The starting design is a nanobody that sits with all three of its CDR loops against the target, a putative nucleic acid-binding protein from Halobacteria that contains a PIN domain. All structures here are computed, and every verdict on binding comes from a prediction of the interface rather than a measurement.

Target sequence: MTDSTVDFHPLFVDTGPLYARFDSADRHHDRTVSVLSRIREGSLRYRPLYTSRYVLGELTRLLLYNIGHTAASTALSTIRNSDLFVVLSDEQRSFQAACETFARYDDQAISLVDHLSAALAETHDIDHVFSFDCDFDTLGYVRVPDAHS

Starting nanobody, numbered sequentially along its chain: QVQLQESGGGLVQAGGSLRLSCAASGRTGPFPLMGWYRQAPGKEREFVATIKLYGTTNYADSVKGRFTISRDNAKNTVYLQMNSLKPEDTAVYYCAAADRPTGPEGSRSPEAMDYWGQGTQVTVSS

Folding the sequences together gives this model.
Amino acid sequence: MTDSTVDFHPLFVDTGPLYARFDSADRHHDRTVSVLSRIREGSLRYRPLYTSRYVLGELTRLLLYNIGHTAASTALSTIRNSDLFVVLSDEQRSFQAACETFARYDDQAISLVDHLSAALAETHDIDHVFSFDCDFDTLGYVRVPDAHS
Amino acid sequence: QVQLQESGGGLVQAGGSLRLSCAASGRTGPFPLMGWYRQAPGKEREFVATIKLYGTTNYADSVKGRFTISRDNAKNTVYLQMNSLKPEDTAVYYCAAADRPTGPEGSRSPEAMDYWGQGTQVTVSS
């Protein structure tokens, strides 16, 4: 018995790829569009796609500053209305753990938002992250896209 | 190079307590997964407890409610507080760590772990 949903992995999607998706001038735009297209088709076996309210806040701020309000508003609406994405709620335990780890992990320049993403991923048993930021390698995640697949 | 150094083992009477420590070094940043395994004479190494970077824990059924795993990321150290010890807890206890939050069979399998300490003996007399 073969089920096409068997062996899908959840994926956490970071600010970088989301920004690159909505800014056609971004150096990662084409790669991001390709990865998302392969996920949508099912040839890259990731489902569901998770992100967080913190990532959306960061994303819309960057789009507003670099492009304009229409771009930021469109990105927010697209993600919130997408069947592909699940936007994770704030979780008090994950927030507290991220803040404590940020404070104690003082030998690395890992942002609080990245710690929040990692703490949410840990709680939701997500071990793959779509990001162009090597910080997620340091935190032990499998980064997508890898250089080759 | 990654190094794990256990301490805190020893001889204790049944019903007693011990606290194991494991200091880790040689990784850029703290380990995403750390844990404790044990091996009694003539037996296979078995899962005791794991803890992830942000505090998610997992315990073997045989130790739930008696053992508590914790970590101090600033000291790169993991602890195992062992209470209400029983003779069947007698084993060499190994600290372990991994570069990923889960391995091929999740956090319970010894194959999920990338690095191992030398072990510390815990002996519980009746």

CDR2 makes the most extensive contact. Its Y54 lies among the target's helices, against A97, A98, T101, H115, A118, A119 and E122, and hydrogen-bonds to H115. The backbone of binder residues 53 to 56 and the side chain of T56 hydrogen-bond to target E122, while binder K52 forms a salt bridge with target D125.

In CDR1, R27 bonds to the backbone of target T138, and P30 and P32 rest on target Y105 and L139, respectively. In CDR3, P101 lies against target G140 and Y141, and T102 bonds to target D127. This design is the first running best, and each variant is built on and compared with the running best of the moment.

The variant L53N+D99S is predicted to be neutral. In CDR2, asparagine gives up leucine's packing against target T101 but hydrogen-bonds to Y105, keeping the backbone bond to E122. Position 99 in CDR3 only grazes target G140 with either side chain, and binder R100 and P104 gain contacts with target G140 and D125. Gains and losses may roughly cancel, and neither change is kept.

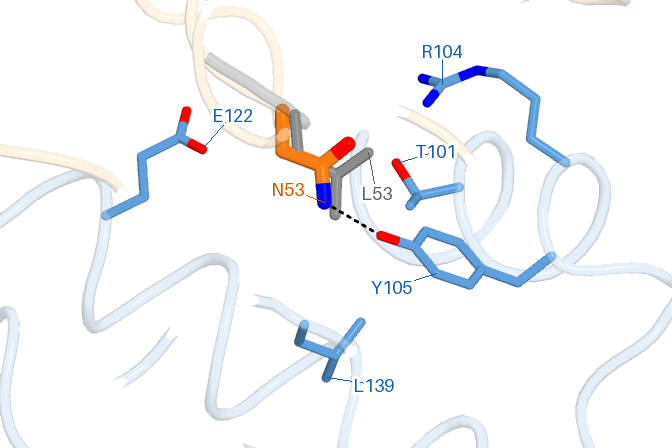
Binder L53N near target T101, Y105 and E122, with the old side chain gray, the new one orange and target residues blue. Only one of the repeated predictions is pictured each time, with dashes for its possible hydrogen bonds; only those that persist from model to model count as bonds in the text.

P101V, in CDR3, is predicted to be beneficial. Valine keeps proline's contacts with target G140 and Y141, reaches D127, and forms a backbone-to-backbone hydrogen bond with G140. Proline has no amide hydrogen to donate, so replacing it plausibly lets the two main chains pair. Binder P104 also settles against target D125, and this variant becomes the running best.

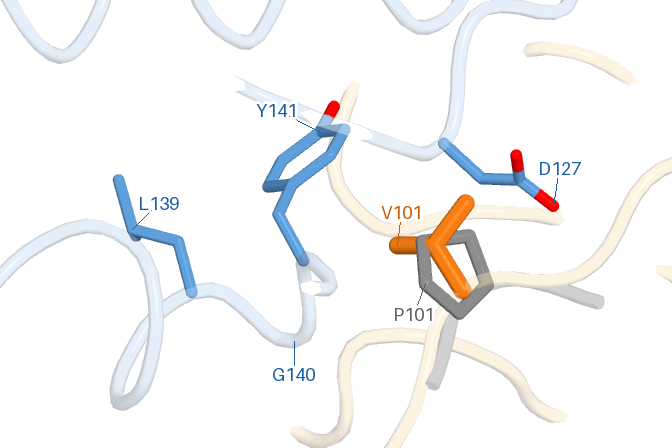
Binder P101V beside target D127, G140 and Y141.

For the CDR2 pair Y54S+T56F, the prediction is strongly deleterious. Serine is too small to fill tyrosine's place among the helices, and phenylalanine lacks the hydroxyl that threonine offers target E122. The variant has no reliable modelled pose, so these are inferences from the old contacts, and the blame cannot be divided between the changes.

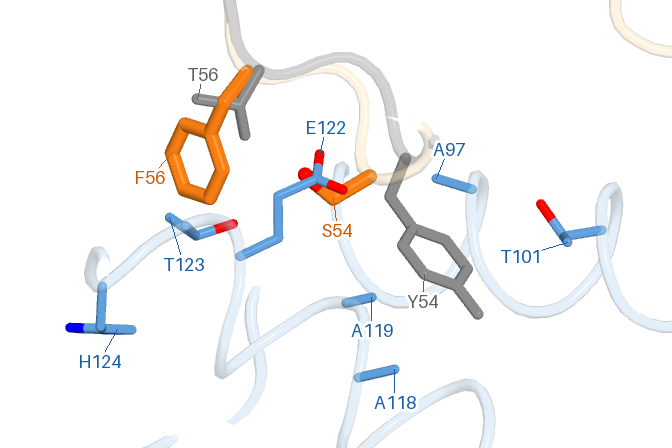
Binder Y54S+T56F laid onto the earlier design's pose, near target A97, A118, E122 and T123.

Y54F alone is predicted to be strongly deleterious. The ring still lies against target A97, T101, A118, A119 and E122, but the hydrogen bond to H115 is gone, along with the packing against H115 and A98. Since the two side chains differ only by a hydroxyl, that group appears to be central to the fit.

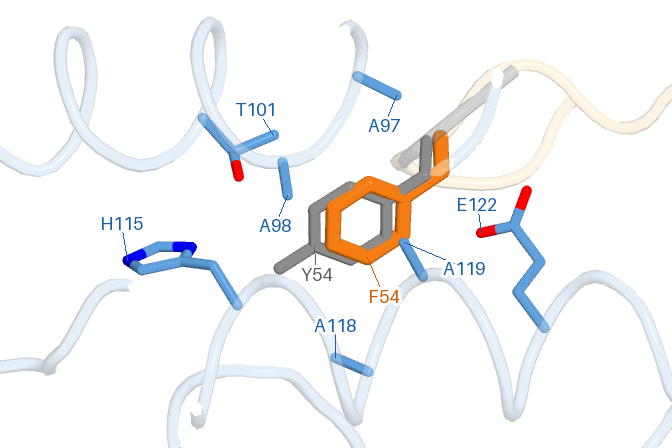
Binder Y54F among target A97, A98, H115 and E122.

Together, P30G+G103T are predicted to be beneficial. In CDR1, glycine only brushes target Y105, where proline was packed. In CDR3, threonine loses glycine's backbone hydrogen bond to target D127, while binder R100 gains a contact with target G140. These contacts do not readily explain the gain, and neither change can be credited alone. Both join P101V in the running best.

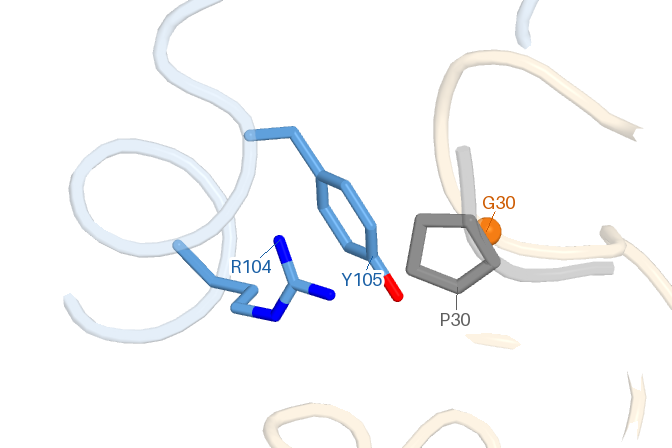
Binder P30G next to target R104 and Y105.

With Y54W, the predicted effect is strongly deleterious, and the binder cannot be placed with confidence. Tryptophan is aromatic and can donate a hydrogen bond, but it is bulkier than tyrosine and its donor sits elsewhere. It probably cannot both fit between the helices and bond to target H115.

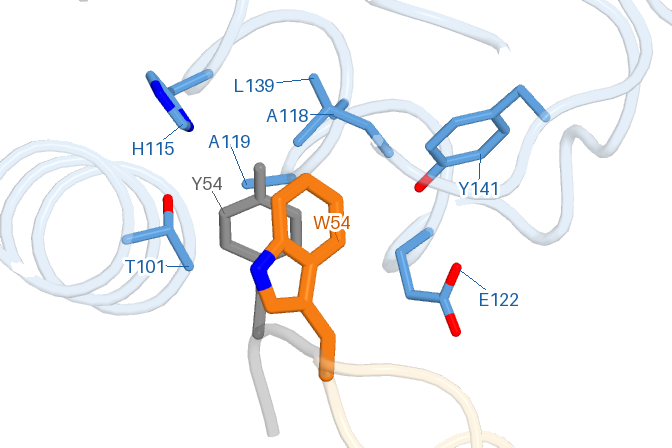
Binder Y54W with target T101, H115, E122 and Y141.

Y54H is predicted to be strongly deleterious as well. No dependable pose emerges, so the new contacts are unknown. Histidine offers a polar ring, but it is shorter than tyrosine and likely fails to reach target H115 from the same backbone position.

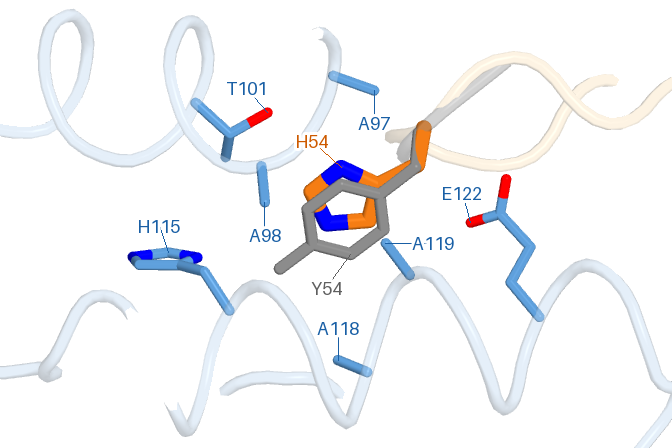
Binder Y54H laid onto the earlier design's pose, among target A98, H115, A119 and E122.

The CDR3 change D99Y is predicted to be deleterious. Tyrosine, like aspartate, hardly meets target G140, and binder R100 gains a hydrogen bond to the backbone of target Y141. The contacts leave the loss unexplained, although an effect on the loop's own shape is possible. D99 stays.

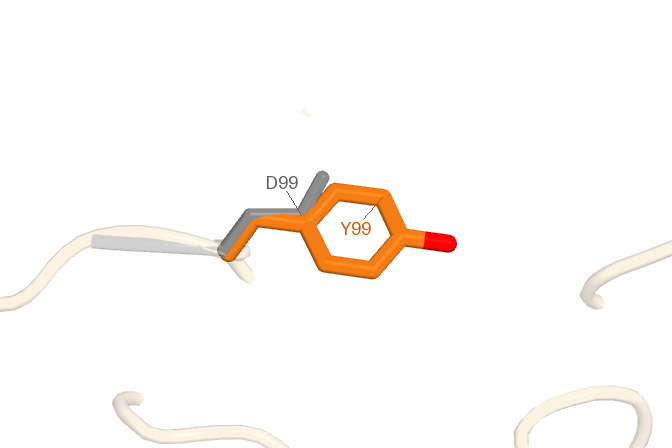
Binder D99Y, with no target residue close enough to be drawn.

For V101A, the prediction is deleterious. Alanine keeps the main-chain bond to target G140 but loses valine's packing against D127 and Y141, and the salt bridge from binder K52 to target D125 also disappears. The backbone bond therefore seems to be only part of what valine provides, with its branched side chain supplying useful surface contact.

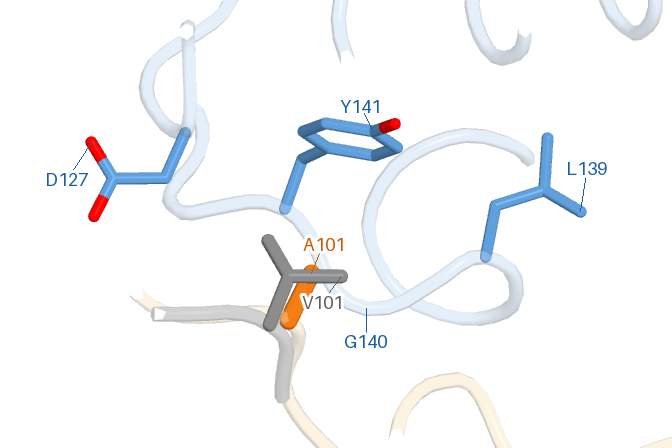
Binder V101A beside target D127, G140 and Y141.

L53F+R100A is predicted to be strongly deleterious. Phenylalanine retains leucine's contacts with target T101 and E122 and adds Y105, while alanine loses most of arginine's contact with target G140. Elsewhere, binder R27 loses its bond to target T138, and framework residue N73 loses the contacts it has in the running best with target R104 and Y105. The larger ring may shift the binder, but either change could be responsible.

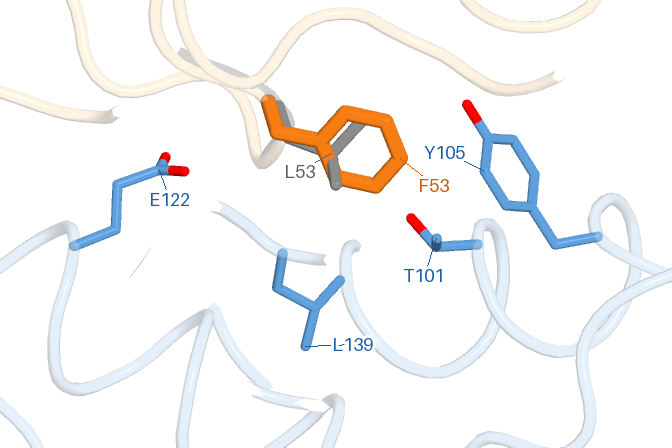
Binder L53F near target T101, Y105, E122 and L139.

In CDR1, G29P is predicted to be neutral. Glycine only skims target Y105, D107 and Q108, whereas proline packs against Y105, Q108 and T138. Binder G30 gains a backbone hydrogen bond to target Y105, but binder N73 loses its packing on that residue. The exchange apparently brings no net advantage, and the running best is unchanged.

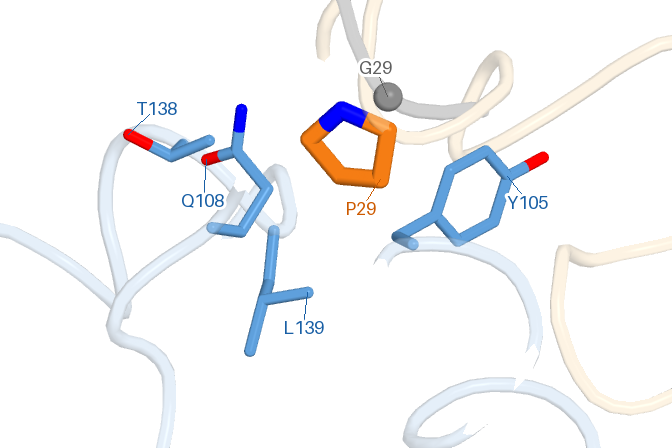
Binder G29P with target Y105, Q108, T138 and L139.

The prediction for T56R is strongly deleterious. An arginine near target E122 and D125 might seem a good match in charge, yet the variant has no trustworthy pose. Threonine packs against E122 and bonds to it through both backbone and side chain, a close arrangement that a long, flexible side chain probably cannot reproduce.

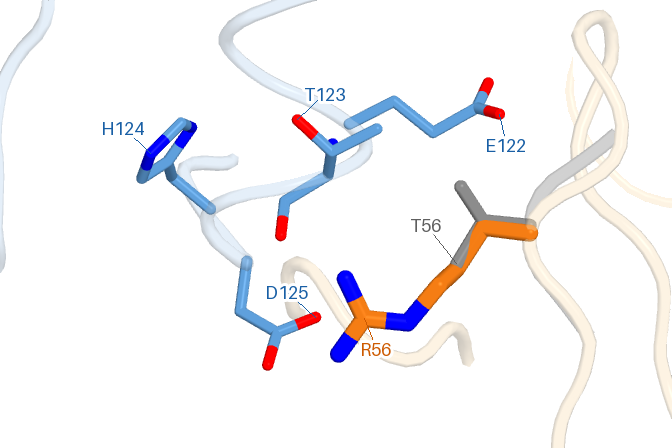
Binder T56R laid onto the earlier design's pose, beside target E122, T123, H124 and D125.

L53Y is predicted to be strongly deleterious. Leucine rests against target T101, right beside binder Y54, but with tyrosine the complex cannot be modelled confidently. Taken with the earlier variant containing L53F, this suggests that an aromatic ring is too bulky here, whereas the smaller asparagine was tolerated in its pair.

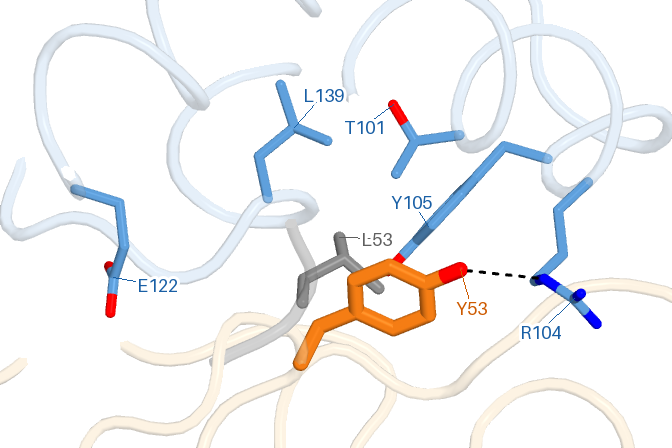
Binder L53Y near target T101, R104, Y105 and E122.

G29S is predicted to be deleterious. Serine replaces glycine's glancing contacts with packing against target Q108 alone, which does not itself explain a loss. One possibility is that giving up glycine's backbone freedom has a cost that a small polar side chain does not repay.

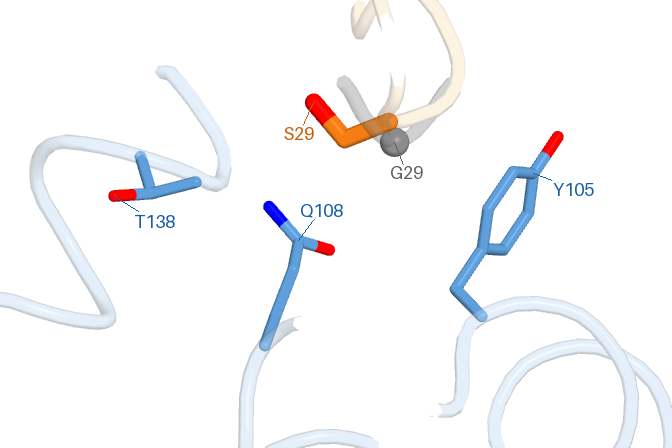
Binder G29S next to target Y105, Q108 and T138.

At the same position, G29F is predicted to be beneficial. Where glycine scarcely reached the target, the ring packs against Y105, Q108, I110, H115, T138 and L139. Binder G30 gains a backbone bond to target Y105, while binder R27 loses its bond to target T138. The series suggests a largely hydrophobic hollow: serine fills too little to justify replacing glycine, proline breaks even, and phenylalanine reaches as far as I110 and H115. The change is kept.

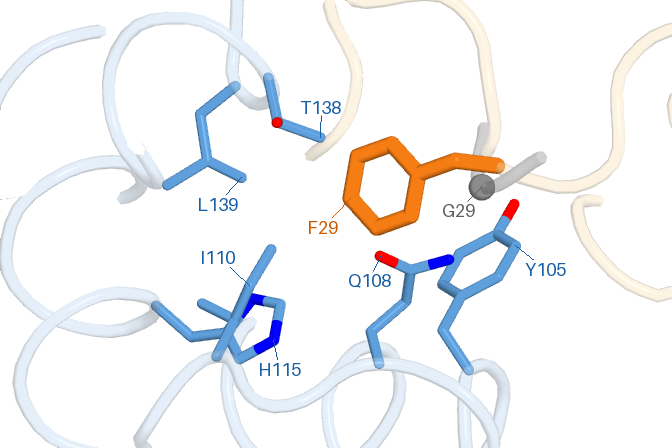
Binder G29F among target Y105, Q108, I110, H115, T138 and L139.

The best design overall is thus G29F+P30G+P101V+G103T. It is predicted to bind far better than the starting design, and its interface is modelled with confidence.

Final sequence: QVQLQESGGGLVQAGGSLRLSCAASGRTFGFPLMGWYRQAPGKEREFVATIKLYGTTNYADSVKGRFTISRDNAKNTVYLQMNSLKPEDTAVYYCAAADRVTTPEGSRSPEAMDYWGQGTQVTVSS

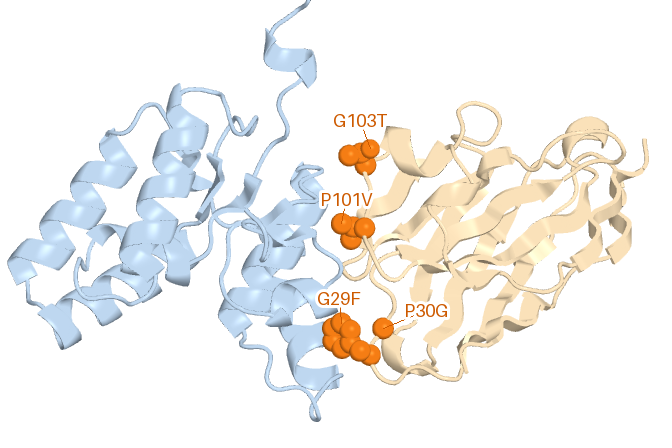
The whole final complex, with the target pale blue, the binder pale orange and the side chains that differ from the start as orange spheres.

Against this target, the predictions favor a binder anchored by CDR2. Position 54 calls for tyrosine, with its ring among the helices and its hydroxyl at target H115. Around it, the favored design keeps the backbone of residues 53 to 56 and the small hydroxyl-bearing T56 on target E122, a modest side chain such as leucine at 53, and K52 opposite target D125.

In the other loops, the predictions favor a large hydrophobic ring at binder position 29, reaching target I110 and L139, and valine at 101, which combines a backbone bond to target G140 with packing against D127 and Y141. Binder G30 and T103 are supported only as a pair. The predictions argue against replacing Y54 even with another aromatic, against aromatic rings at 53 or long or bulky residues at 56, and, less strongly, against serine at 29, tyrosine at 99 and alanine at 101.